Reading nanobody substitutions against a phage-like protein from Bacillota

The target is a phage-like protein from Bacillota: MEIVLKINGKDKTYTAGFISARMVRRTIEVSKEVNFDNILPEELDKLMDYIVELFGNQFTRDELYDGLASKDLIPTITKCINEVVGEVSSVTAGEGKNE

The starting binder is a nanobody (VHH) of 121 residues: QVQLQESGGGLVQPGGSLRLSCAASGFTVSNSYMSWVRQAPGEGREWVSSIMSRSGFIYYADSVKGRFTIARDNVKNTLYLLMDSLKSDDTAVYYCARWEVDDDDGLTFYWGQGTQVTVSS

Co-folded model of the target and the binder:
């Protein structure tokens, strides 16, 4: 999983290669806590902290906010959540089998 | 009981189009986190598209962006995947999935049986 942030005027690419059980728990928590129909500022902060943690604190929340174009904010959140859900579904469905 | 039934797959030529359907029962599609997932022969599952609850936040994998459209019909309680500009790489079994966070803080998935899409040159 990759994210590209503008840092000091340059694009930097960060990779999250390992999705821990902790991050699965965090994904569940933010999915419960955030009203995606109307994201409040404090809820957006929670989502940014979630992304920072997902990427192993390779960048700060401020660097994330400043490094994402406004048009990329929601797509990036959605991508991160769906990629974690996809990893969990692969493990869950792969309880030894697939249809 | 939660049930998902995919349909609409078939054999198409490259550049062709298909509309996949996922008829749902036991829950309301418009209030659910729904996804399309595909599996090519000998490969793992690939997350294709999602629509998130009532907000309708939509995800597309980069490989299908601009070609595929996820949609839902609240009256028919049905999820759709509109596939245009199909390529041979799109050949797979396509699964409809519902996921939710349950009261025990678990992530639960419900899967359909899948529908085969074959894009043959």
């Amino acid at each position: 999983m990759e994210i590209v942030l503008k840092i000091n005027g340059k694009d930097k690419t960060y990779t999250a290669g390992f999705i821990s059980a902790r991050m699965v728990r965090r994904t569940i928590e933010v999915s419960k806590e955030v009203n995606f129909d109307n994201i409040l500022p404090e809820e957006l902060d929670k989502l940014m902290d979630y992304i920072v943690e997902l990427f192993g604190n390779q960048f700060t929340r401020d660097e994330l906010y400043d490094g994402l174009a406004s048009k990329d904010l929601i797509p990036t959140i959605t991508k991160c959540i769906n990629e974690v859900v996809g990893e969990v579904s692969s493990v869950t469905a792969g309880e030894g089998k697939n249809e | 009981q939660v049930q998902l039934q995919e349909s609409g797959g078939g054999l198409v030529q490259p550049g062709g189009s298909l509309r996949l359907s996922c008829a749902a029962s036991g829950f309301t599609v418009s209030n659910s986190y729904m996804s399309w997932v595909r599996q090519a022969p000998g490969e793992g599952r690939e997350w294709v598209s999602s629509i998130m609850s009532r907000s309708g936040f939509i995800y597309y994998a980069d490989s299908v962006k601009g070609r595929f459209t996820i949609a839902r019909d609240n009256v028919k309680n049905t999820l759709y995947l509109l596939m245009d500009s199909l390529k041979s790489d799109d050949t797979a079994v396509y699964y409809c999935a519902r996921w939710e966070v349950d009261d025990d803080d678990g992530l639960t998935f419900y899967w359909g049986q899948g529908t085969q899409v074959t894009v043959s040159s």

The target site takes in helical residues between I28 and E33 and between I74 and S90, along with the loops that follow them. It offers nonpolar side chains such as I28, F36 and V85 among polar ones such as K32, D37 and N82. Numbering runs sequentially along each chain and follows no antibody scheme.

Every structure and verdict here comes from computation, and none from measurement. Each design is made from, and compared with, the best so far, called the incumbent. Substitutions are always in the binder.

Problem 1. Do F to L at position 57 and I to S at position 58, both in CDR2, improve binding to the target?

Solution. No, they make predicted binding worse. Both remove nonpolar surface, but neither this design nor the start settles into a reliable pose, so contacts cannot explain the loss.

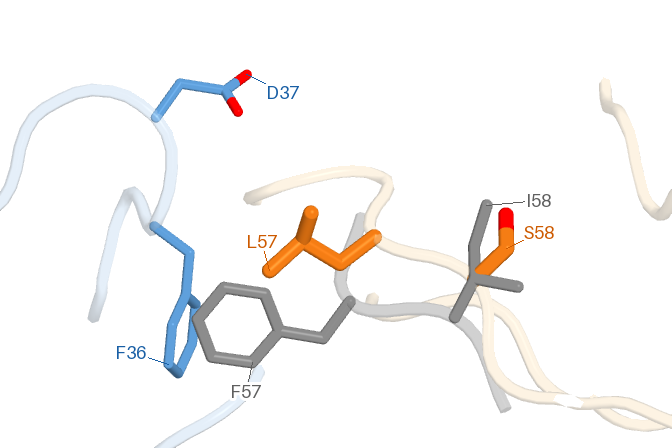
F to L at 57 and I to S at 58 near target F36 and D37, with old side chains gray, new ones orange and target residues blue. Here and below, any dashes link polar atoms that lie close in one sampled model; a bond that most other predictions lack is treated as absent in the text.

Problem 2. Is the variant with only F to L at position 57 a stronger binder?

Solution. No, it is predicted to be weaker. Trading the aromatic ring for a smaller, branched side chain is a setback even alone, though the binder's placement remains uncertain.

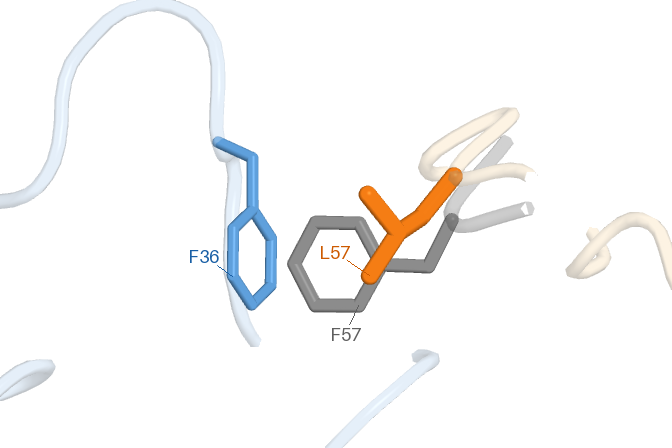
F to L at 57, overlaid near target F36.

Problem 3. Do Y to I at position 33 in CDR1 and D to T at position 105 in CDR3 bring about stronger binding than the incumbent's?

Solution. No, modelled binding weakens. A ring and a negative charge disappear together, and the loss cannot be assigned to either. There is again no dependable pose.

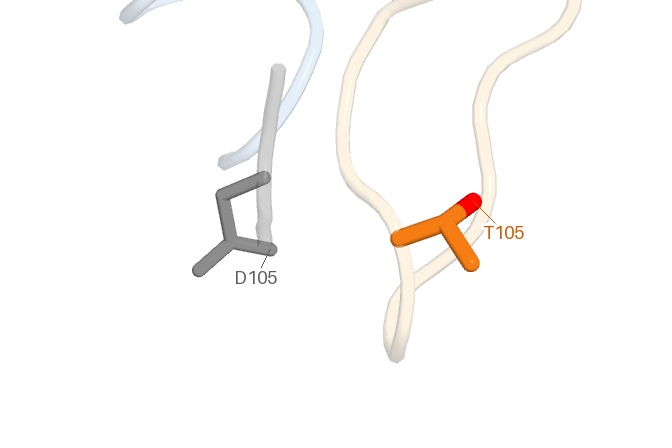
D to T at 105, with no target residue near enough to draw.

Problem 4. Does F to Y at position 57 improve binding to the target?

Solution. No, it makes computed binding worse. Tyrosine keeps the ring and adds a hydroxyl, which can be costly to bury, but the model is too unsure of the pose to support that explanation.

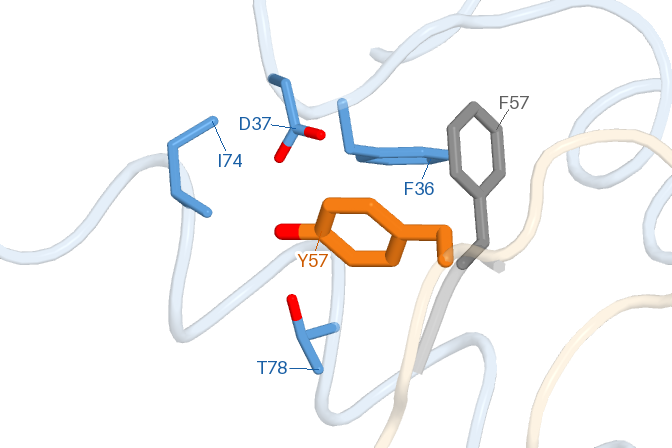
F to Y at 57, overlaid near target F36, D37, I74 and T78.

Problem 5. Is the variant with S to H at position 50 in CDR2 a stronger binder?

Solution. No, it is expected to be weaker. Histidine needs much more room than serine, although without a settled pose, crowding is only a guess.

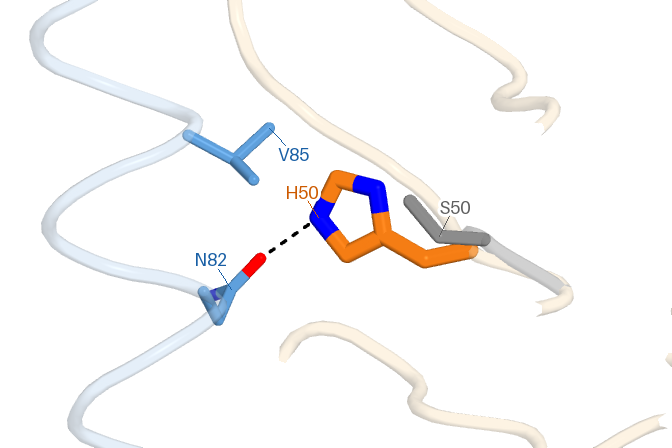
S to H at 50, overlaid near target N82 and V85.

Problem 6. Do S to R at position 55 in CDR2 and V to Q at position 101 in CDR3 give stronger binding than the incumbent's?

Solution. No, predicted binding weakens. Both new side chains are longer and strongly polar, but there are no trustworthy contacts to account for the result.

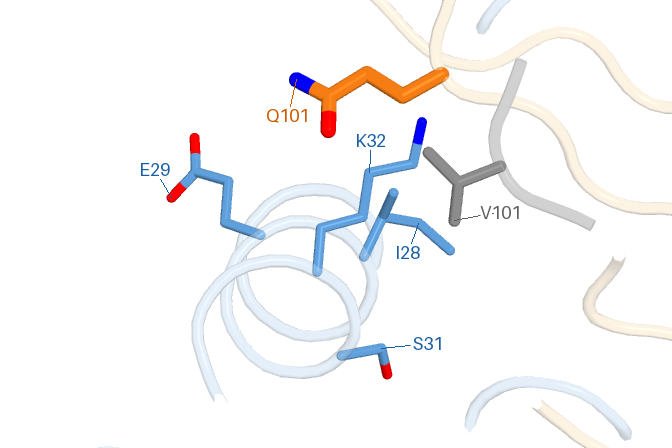
V to Q at 101, with target I28, E29, S31 and K32.

Problem 7. Do R to Y at position 54 in CDR2 and V to D at position 101 improve binding to the target?

Solution. No, they make modelled binding worse. The pair shifts the binder's charge toward negative; whether that matters is unclear while the pose is unresolved. The start remains the incumbent.

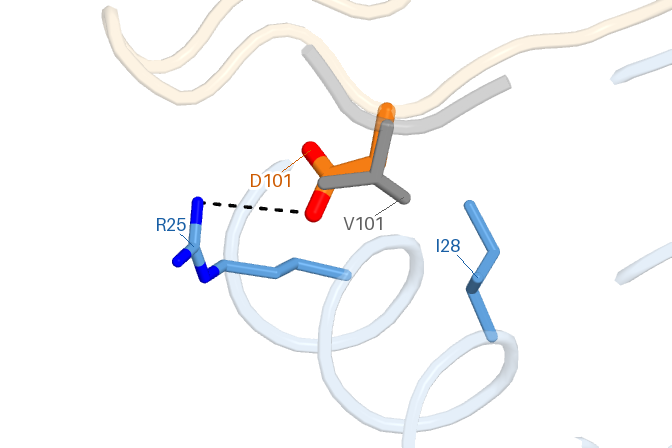
V to D at 101, overlaid near target R25 and I28.

Problem 8. Is the variant with D to Y at position 105 and T to V at position 108, both in CDR3, a stronger binder?

Solution. Yes, it is predicted to be stronger, and both substitutions carry forward. A credible pose now appears, yet neither new residue holds a steady contact with the target. A less charged, more hydrophobic CDR3 may help indirectly, and neither substitution can be credited alone.

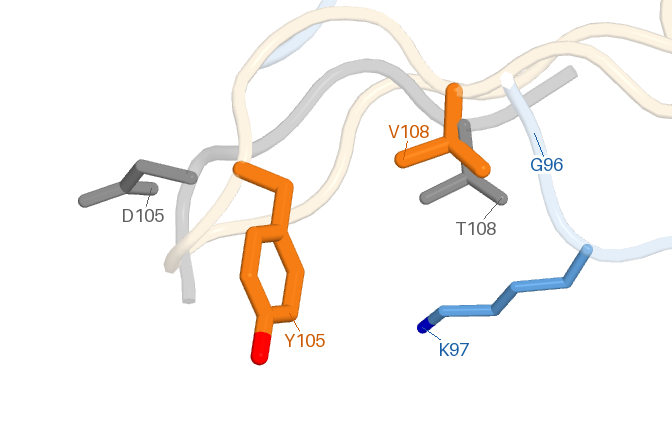
D to Y at 105 and T to V at 108, overlaid with target G96 and K97.

Problem 9. On this new background, does F to L at position 57 bring about stronger binding than the incumbent's?

Solution. No, computed binding weakens greatly. The incumbent's F57 rests against target F36, I39 and I74, whereas with leucine the binder has no reliable placement. Leucine probably cannot cover this nonpolar patch as the flat ring does.

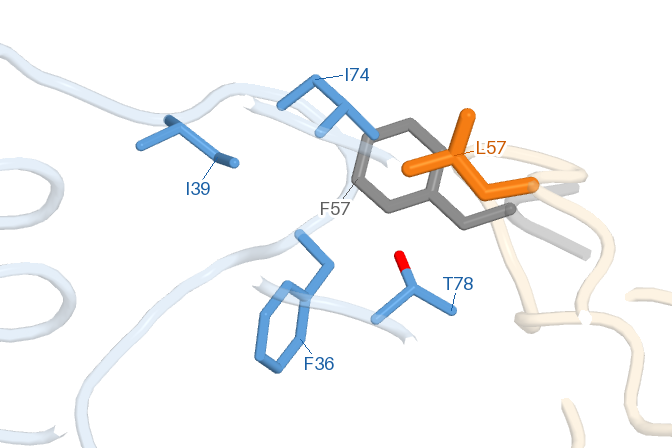
F to L at 57, overlaid among target F36, I39, I74 and T78.

Problem 10. Do Y to H at position 59 in CDR2 and V to D at position 108 improve binding to the target?

Solution. No, they make predicted binding far worse, and the pose becomes uncertain. Binder Y59 lies along target K79, N82 and E83 in the incumbent, while V108 has no regular partner. The smaller ring, the added charge or both could be responsible.

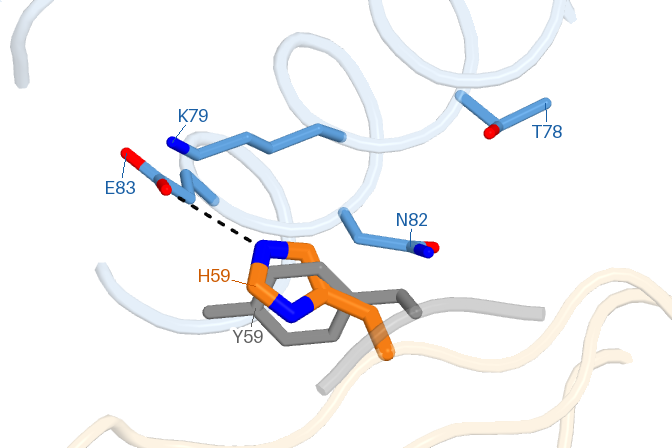
Y to H at 59, with target T78, K79, N82 and E83.

Problem 11. Is the variant with N to S at position 31 in CDR1 and S to A at position 55 a stronger binder?

Solution. Yes, it is modelled as stronger and becomes the incumbent. Binder position 31 makes no lasting contact before or after. Position 55 stops touching target F36 but keeps its backbone hydrogen bond to target D37, and binder S53 gains a hydrogen bond to that same aspartate. CDR2 may sit better around D37, though the two substitutions are not tested separately.

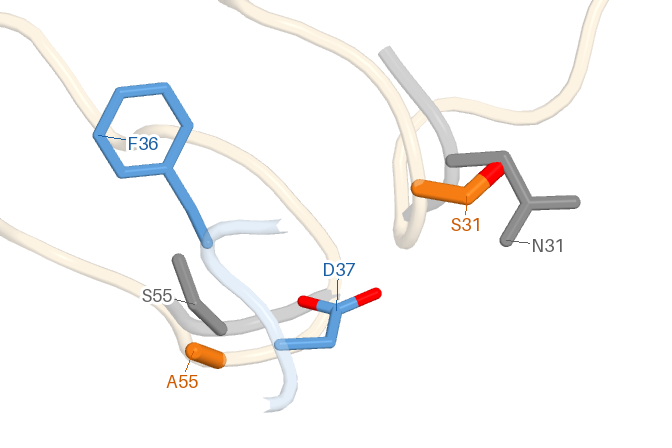
S to A at 55 and N to S at 31, with target F36 and D37.

Problem 12. Does G to Q at position 106 in CDR3 bring about stronger binding than the incumbent's?

Solution. Yes, stronger binding is predicted, and Q106 is kept. The glycine only grazes target I28, and the glutamine has no steady partner, so the gains lie elsewhere. Binder Y105 now leans on target I28 and E29, and binder Y33 hydrogen-bonds to the backbone of target S31, although binder W111 leaves target S89. Replacing flexible glycine may favor a loop shape that presents the neighboring tyrosine to the helix.

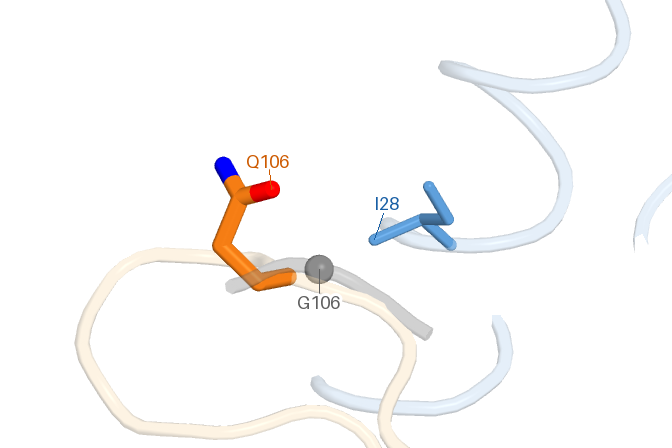
G to Q at 106, with target I28.

Problem 13. Do M to Y at position 52 in CDR2 and Y to N at position 110 in CDR3 improve binding to the target?

Solution. No, they make computed binding far worse. Binder Y52 keeps methionine's contact with target F36 and adds packing and a hydrogen bond to target T78. Position 110 stays peripheral, brushing target N98 and now K97. Despite some new packing elsewhere, binder F57 loses target T78, binder Y59 loses target E83, and binder W111 loses its backbone hydrogen bond to target N98. The bulky ring may displace its neighbors, but position 110 could share the blame.

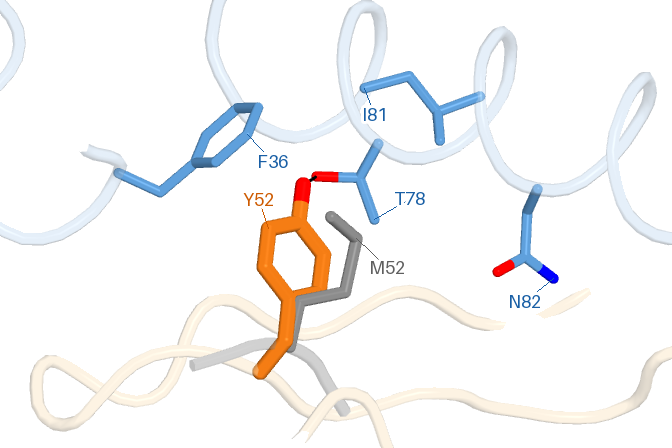
M to Y at 52, with target F36, T78, I81 and N82.

Problem 14. Is the variant with Y to N at position 59 and F to I at position 109 in CDR3 a stronger binder?

Solution. No, it is predicted to be much weaker. Binder N59 hydrogen-bonds to target T78 and the backbone of K79, but gives up tyrosine's packing against N82 and E83. Binder I109 retains target S89 and loses V85. Binder Y33 and W47 also shed contacts. The new hydrogen bonds apparently cannot make up for removing two aromatic rings.

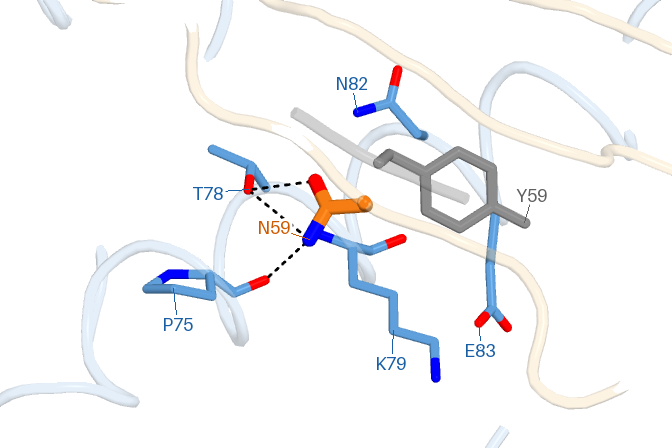
Y to N at 59, with target P75, T78, K79, N82 and E83.

Problem 15. Does M to V at position 52 bring about stronger binding than the incumbent's?

Solution. No, modelled binding weakens sharply. Methionine reaches target F36, while the shorter valine makes no consistent contact, and new packing between binder Y33 and target S31 does not compensate. Taken with design 13, this suggests that position 52 needs reach without the bulk of a ring.

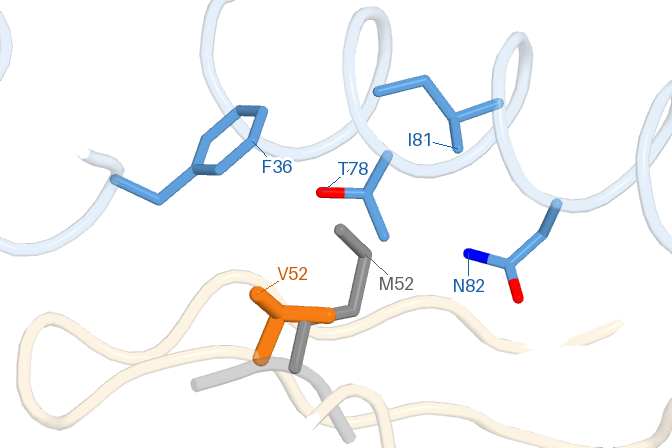
M to V at 52, with target F36, T78, I81 and N82.

Problem 16. Does Y to P at position 33 improve binding to the target?

Solution. No, it makes predicted binding far worse. Tyrosine packs against target F36 and hydrogen-bonds to the backbone of target S31; proline meets target I28 instead, and the pose shifts. Binder M52 picks up target T27, I28 and S31, while hydrogen bonds break from binder S50 to target N82 and from binder S53 and R54 to target D37. The missing ring, proline's constrained backbone or both probably unseat CDR2.

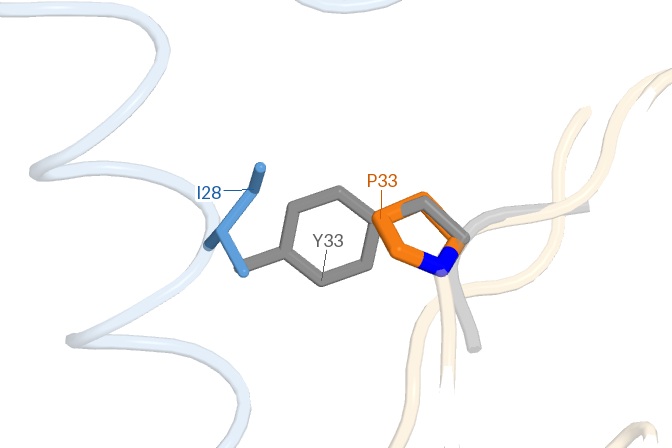
Y to P at 33, overlaid near target I28.

The best overall is design 12. It carries N to S at position 31, S to A at 55, D to Y at 105, G to Q at 106 and T to V at 108. Its predicted binding is far better than the start's, with moderate confidence in the interface.

Its sequence is: QVQLQESGGGLVQPGGSLRLSCAASGFTVSSSYMSWVRQAPGEGREWVSSIMSRAGFIYYADSVKGRFTIARDNVKNTLYLLMDSLKSDDTAVYYCARWEVDDDYQLVFYWGQGTQVTVSS

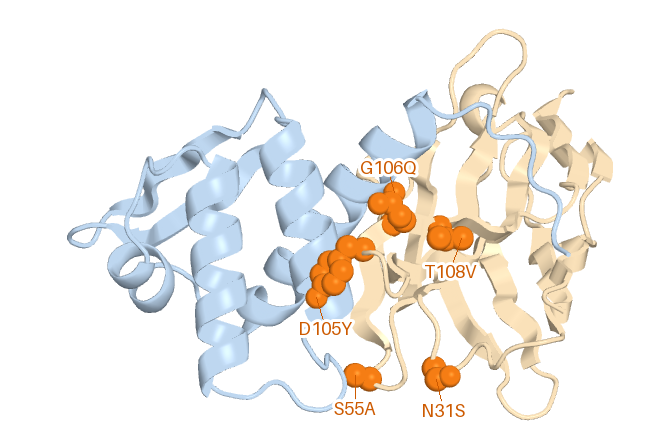
The final complex, with the target pale blue, the binder pale orange and side chains that differ from the start as orange spheres.

The predictions favor a binder that surrounds target F36 with aromatic rings at positions 33 and 57 and a long, flexible nonpolar side chain at 52. Along the target helix from K79 to S89, the favored design lays more rings: Y59 and F109, plus W47 and W99, which are never varied. Its serines at 50 and 53 hydrogen-bond to target N82 and D37 respectively, and its backbone at 54 and 55 also holds D37, so alanine suffices at 55.

In CDR3, the predictions favor glutamine over glycine at 106, alongside Y105 and V108. Binder V101, Y105 and L107 cover target I28, Y105 hydrogen-bonds to target E33, and binder D103 forms a salt bridge with target K32. The models argue against leucine at 57, valine at 52 and proline at 33 and, less firmly, tyrosine at 57 and histidine at 50. They also warn against gaining a hydrogen bond at the expense of established aromatic packing.